Mutating a minibinder against a bacterial PadR family transcriptional regulator

The target was a bacterial PadR family transcriptional regulator, with this sequence: MEDLERQLKRGTLEMILLHMLAEEPRYGYELVSQLDERTGGAFSMKEGTLYPVLYRLEDRGLIEAEWSQPQRGVPRKYYRRTDAGTRHLEELRAQWSAFVDSVERLLASSGPARASDRSD

The binder started from this sequence: QNEEDEDDEDAEELLEILKKKKKDGLEMIKMMKEKGFDKKEIMQTAEYLIDEFQAVAESVDDEEVSKKIREMAKELAKKIEKILEEEDE

The two are predicted to dock like this:
């Protein structure tokens, strides 16, 4: 049985990656380190976990990879968000907000558990 | 019909995507050769490509899928070696 945190990471990773790639184009390793730093370790993960998500986003046209042309060294792949990726992020954020609101509303309506608590 | 279980569908999608990335990687290697990068430079980019496949294979829970991804990485490495040998011939 997977814990809740792992499942939430799986369900939100596309949205988070699209958000971070809107800030600026990034190499894959930068995404891993930035996720770790900005969440205080809550989204710590191996690069290998991230690549399949990036590849799916790229295959769907939501991001694109470009090869850097550094002054020294060799080309290396970095990612940036497309216009389609921007629209998809907006959809994902709306879906996330609606889902969170629905869950919170339900939990609030379950509040009378204390009123019915008779310590049996 | 649409009765594939979720794990099988995810594995098939991942493998299909990786086949595309292998092809894209090989095209980048050929382009570097055409643009006059030397073998050492080409191998550095090749290492990035192969390391990505290995990292994915290490992170996948299904051992059969992991093995298929490692085979893709080996095939990629062999094809890159062949491309570099053709330069010498």
């Amino acid at each position: 049985m997977e814990d809740l945190e792992r499942q939430l990471k799986r369900g939100t990773l596309e949205m988070i990656l699209l958000h971070m790639l809107a800030e600026e184009p990034r190499y894959g390793y930068e995404l891993v380190s930035q996720l770790d730093e900005r969440t205080g370790g809550a989204f710590s993960m191996k690069e290998g976990t991230l690549y399949p998500v990036l590849y799916r986003l790229e295959d769907r046209g939501l991001i694109e990879a470009e090869w850097s042309q550094p002054q020294r060294g060799v080309p290396r792949k970095y990612y940036r968000r497309t216009d389609a990726g921007t629209r998809h992020l907006e959809e994902l954020r709306a879906q996330w907000s609606a889902f969170v609101d629905s869950v919170e509303r339900l939990l609030a309506s379950s509040g009378p558990a204390r009123a019915s608590d008779r310590s049996d | 019909q649409n009765e594939e279980d979720e794990d099988d569908e995810d594995a098939e999608e991942l493998l299909e995507i990786l086949k595309k990335k292998k092809k894209d990687g090989l095209e980048m290697i050929k382009m570097m050769k055409e643009k006059g990068f030397d073998k050492k430079e080409i191998m550095q980019t090749a290492e990035y490509l192969i390391d990505e496949f290995q990292a994915v294979a290490e992170s996948v829970d299904d051992e059969e899928v992991s093995k298929k991804i490692r085979e893709m990485a080996k095939e990629l490495a062999k094809k890159i070696e062949k491309i570099l040998e053709e330069e010498d011939e």

Every structure and binding outcome here was computed, and none was measured.

1. The first mutant paired A55K with V56F, and the prediction was strongly unfavorable. In the binder's second helix, A55 had grazed the target's G48 and Y51, while V56 lay against Y51 and P52. The mutant could not be placed reliably; perhaps this close approach left no room for two larger side chains. The starting sequence remained the working design.

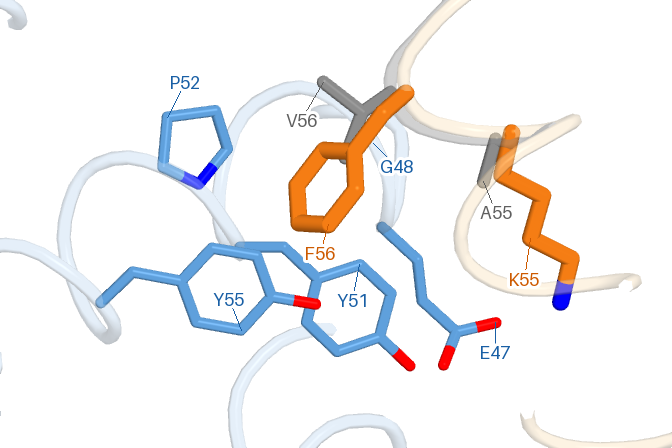
V56F and A55K overlaid on the earlier pose near target G48, Y51 and P52, with old side chains gray, new ones orange and target residues blue. Each close-up shows one of several predicted models, with close polar atoms joined by dashes; the discussion ignores those that don't recur across predictions.

2. Next came K20L with E41M, which lowered predicted affinity. K20, in the first helix, had formed a salt bridge with the target's D59, and E41, in the second, had touched its V74. No dependable pose emerged, but leucine could not have supplied that charge pair.

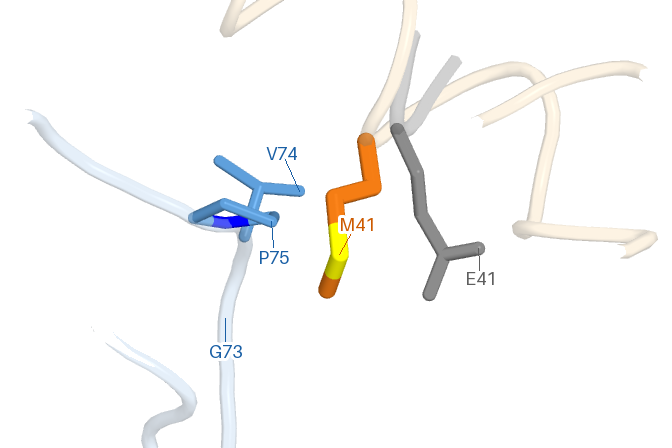
E41M overlaid on the earlier pose, beside target G73, V74 and P75.

3. With the working design as the baseline, L18E and F37R left predicted affinity about level. Position 18 went from resting on the target's Y55 to grazing P52, and loop position 37 let go of P75. Salt bridges to the target's E58 and K77 disappeared, while the binder's D10 found target R10 and its D24 hydrogen-bonded to Y55. Gains may have offset losses, and neither mutation was kept.

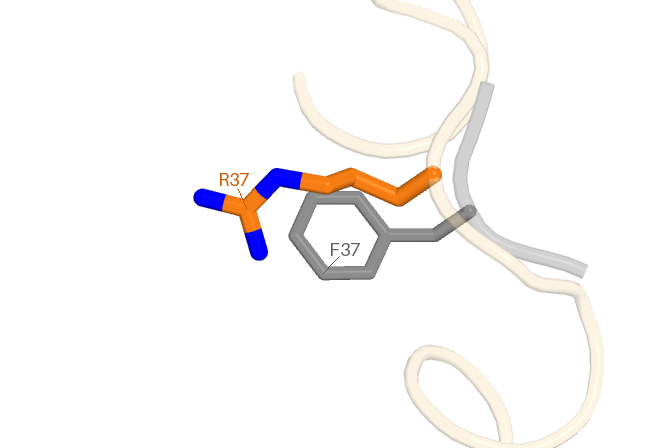
F37R, with the old binder overlaid on the new pose and no target residue near enough to draw.

4. Making T45I and E52V would probably compromise binding, according to the prediction. Isoleucine kept contact with the target's W67 but lacked threonine's hydroxyl for bonding to the P75 backbone. Valine still met Y51 but gave up glutamate's bonds to Y55 and K77. The binder's S59 also lost its hydrogen bond to target G48, so several polar losses could have contributed.

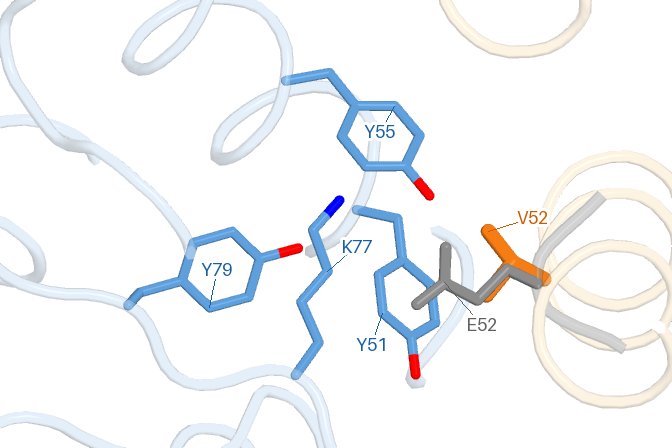
E52V among target Y51, Y55, K77 and Y79.

5. Carrying K20M and L49H, the binder was predicted to bind far worse than the working design. Its position on the target was uncertain. Methionine removed the charge facing target D59, and histidine put a polar ring where leucine had leaned on W67; either could have been costly.

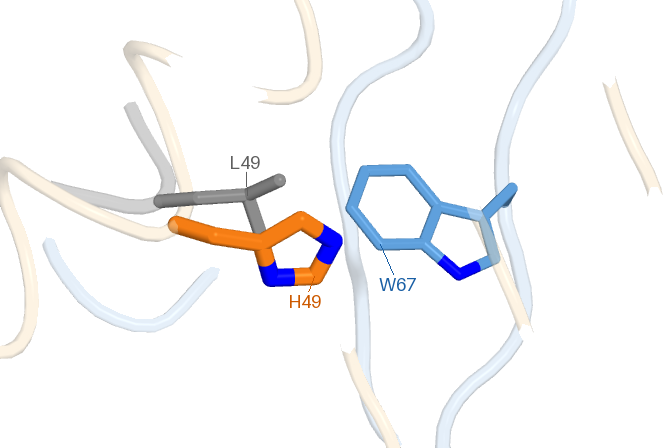
L49H beside target W67.

6. For K21Y with T45I, the computed verdict was strongly unfavorable, and no trustworthy pose was found. The binder's K21 had lain along target Y55 and paired with E58. Tyrosine offered bulk without that charge, while isoleucine again removed the hydroxyl that had held the P75 backbone.

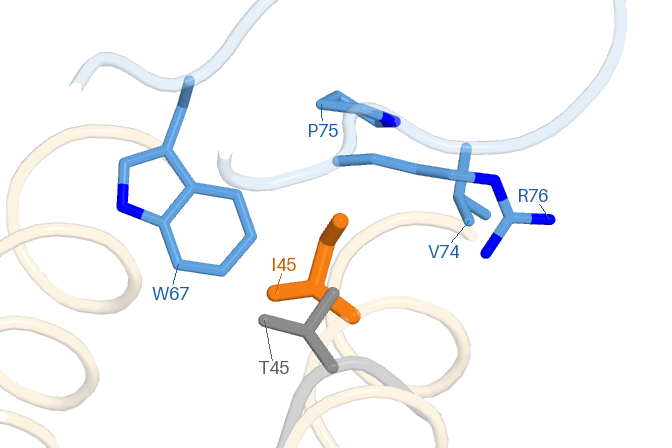
T45I near target W67, V74, P75 and R76.

7. Then came F37L with E52R, which sharply lowered predicted affinity. The binder's F37 had covered target P75, and its E52 had paired with K77. Arginine might have repelled that lysine, though the model settled on no arrangement that could show it.

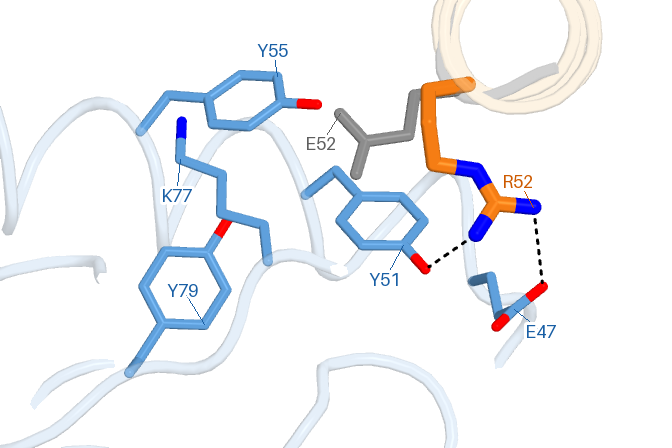
E52R near target Y51, Y55 and K77.

8. Against the same baseline, K21Q and E52I greatly raised predicted affinity. Glutamine stayed on the target's Y55 and hydrogen-bonded to both E58 and K77, as an amide can by donating and accepting at once. Isoleucine traded glutamate's polar bonds for a nonpolar fit against Y51 and Y55. Target K77 also gained a salt bridge from the binder's D24 and a backbone hydrogen bond from its Y48. The two mutations could not be credited separately, and this mutant became the working design.

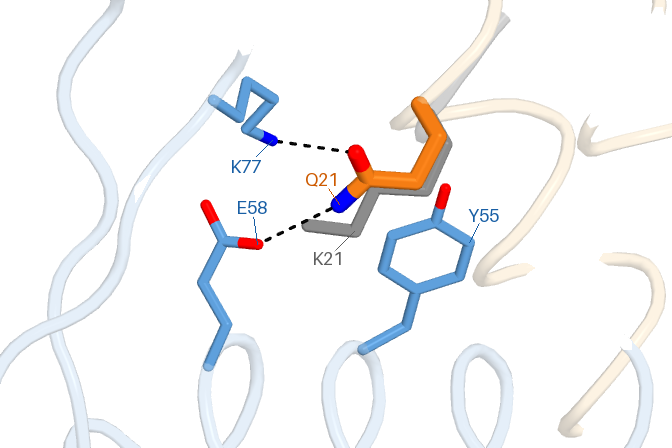
K21Q among target Y55, E58 and K77.

9. With E13Q and Q21L added, binding was expected to be severely compromised. The binder's E13 had been paired with target R56, and glutamine removed its charge. Leucine could not reproduce Q21's bonds to E58 and K77. These explanations remained tentative without a credible pose.

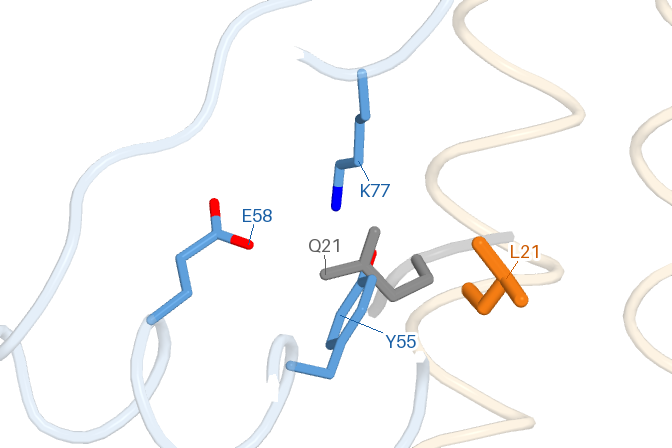
Q21L near target Y55, E58 and K77.

10. Carrying L14Q and Q21I, the binder was modelled as binding far worse, again with no reliable placement. The mutations made a nonpolar contact with target P52 polar, and a polar contact with E58 and K77 nonpolar. Both plausibly mismatched the surface opposite them.

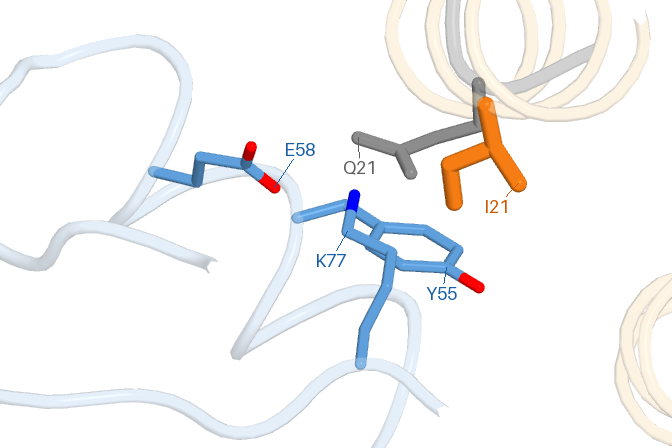
Q21I overlaid on the earlier pose, near target Y55, E58 and K77.

11. L14A with L18Y came out strongly unfavorable in the prediction. Tyrosine still lay on the target's Y55, but the short alanine no longer held P52, and the binder's E13 lost its salt bridge to R56. This end of the first helix may have needed leucine's reach to stay seated.

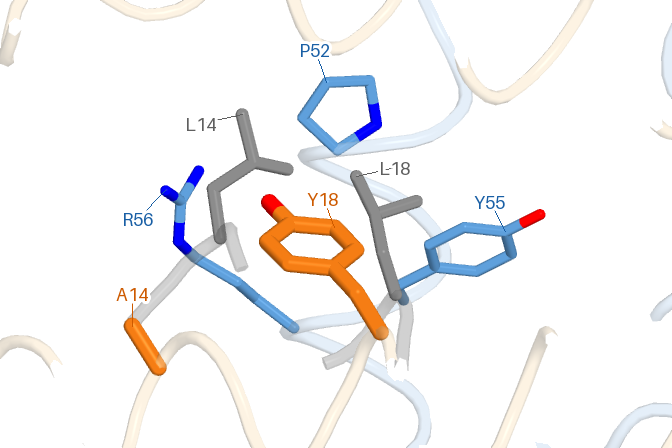
L18Y and L14A facing target P52, Y55 and R56.

12. The next mutant combined L14F and D24R, and its predicted affinity fell. Phenylalanine reached both P52 and R56 on the target. Arginine paired with E58, abandoning aspartate's bonds to W67 and K77. The binder's Y48 shifted its hydrogen bond from the K77 backbone to Y51, its I52 left Y55, and its E13 came near the like-charged D59. The new contacts apparently did not repay those costs.

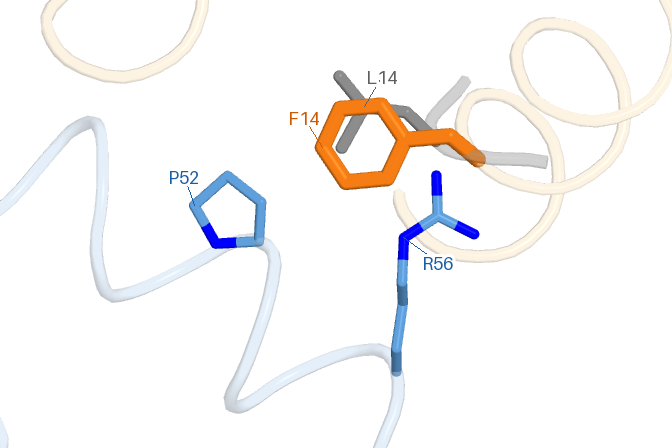
L14F beside target P52 and R56.

13. Measured against the working design in the calculation, L14V and M28F lowered predicted affinity. Valine still touched the target's P52, and phenylalanine kept methionine's contacts with W67 and P75. Elsewhere, the binder's I17 left target D59, while its V56 met G48 and its D61 paired with R6. These contacts did not clearly explain the decline.

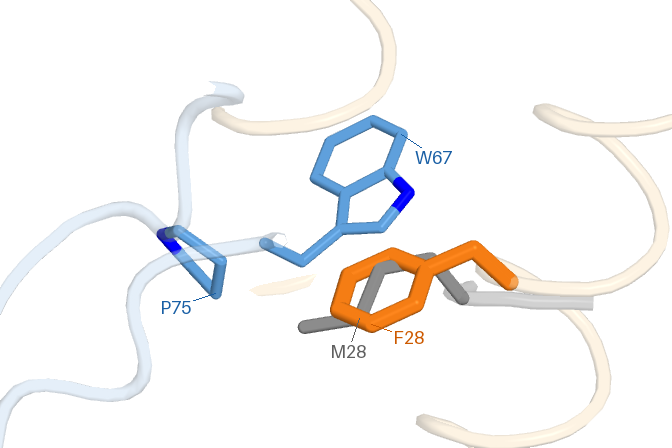
M28F beside target W67 and P75.

14. Introducing T45V and A55P was expected to compromise binding. Valine, shaped like threonine but without its hydroxyl, touched the target's W67 and V74 and lost the bond to the P75 backbone. The binder's Y48 also released R76 and the K77 backbone. Proline reached target E47, but may have strained the second helix.

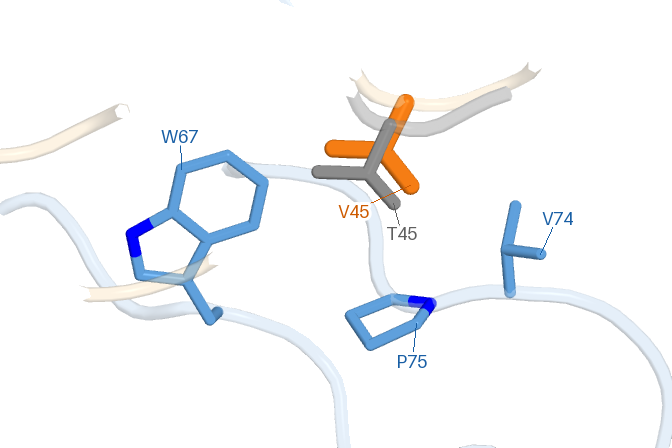
T45V near target W67, V74 and P75.

15. Carrying K20R and A55S, the binder was predicted to bind much like the working design. Arginine preserved the salt bridge to target D59. Serine added a hydrogen bond to the backbone of G48, which the binder's V56 now touched too. These additions brought no clear benefit, and the mutant was set aside.

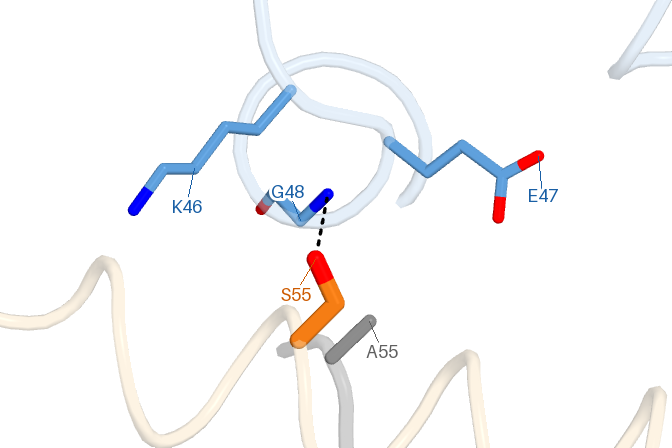
A55S near target K46, E47 and G48.

16. For I17L with A55S, the prediction was favorable. Leucine met the same target residues as isoleucine: Y55, R56 and D59. Serine again bonded to the G48 backbone and the binder's V56 touched G48, although its I52 slipped off Y55. Since A55S had brought no clear gain alongside K20R, leucine's shape may have mattered, but neither mutation was tested alone. Both were kept.

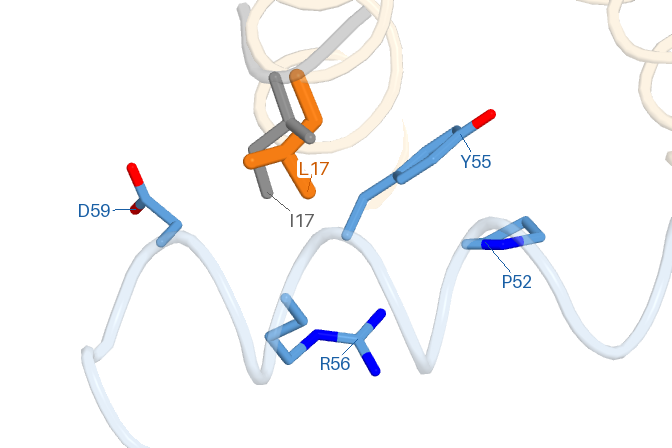
I17L among target P52, Y55, R56 and D59.

That last mutant was the best overall, carrying I17L, K21Q, E52I and A55S, with a confidently modelled interface and far better predicted binding than the start. Its sequence was: QNEEDEDDEDAEELLELLKKQKKDGLEMIKMMKEKGFDKKEIMQTAEYLIDIFQSVAESVDDEEVSKKIREMAKELAKKIEKILEEEDE

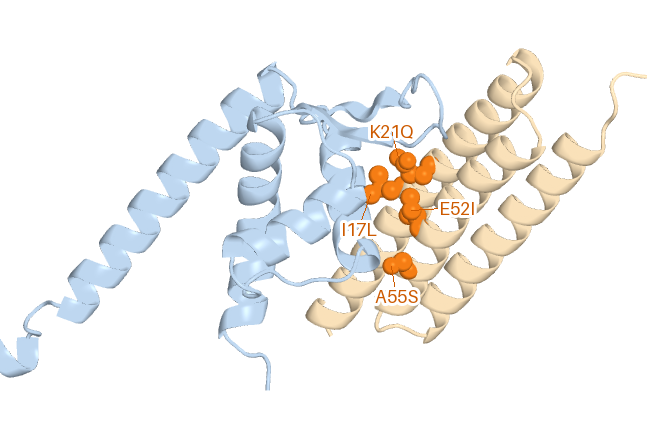
The final complex, with the target pale blue, the binder pale orange and side chains that differ from the start as orange spheres.

Because mutations came in pairs, the lessons for single positions remained inferences. The predictions favored nonpolar side chains over the target's Y51, P52 and Y55, supplied by the binder's L14, L17, L18, I52 and V56. They favored similar cover for target W67 and P75, from the binder's M28, M32, F37, Y48 and L49.

Around these patches, the favored design offered matching polar partners: E13 for the target's R56, a positive charge at 20 for D59, Q21 for E58 and K77, and D24 for W67 and K77. Hydroxyls on the binder's T45, Y48 and S55 bonded to the target's backbone at P75, K77 and G48, respectively.

The predictions argued against mutants that replaced L14, made position 20, 21 or 45 hydrophobic, put a positive charge at 24 or 52, made 49 polar, or crowded 55 and 56 with large side chains.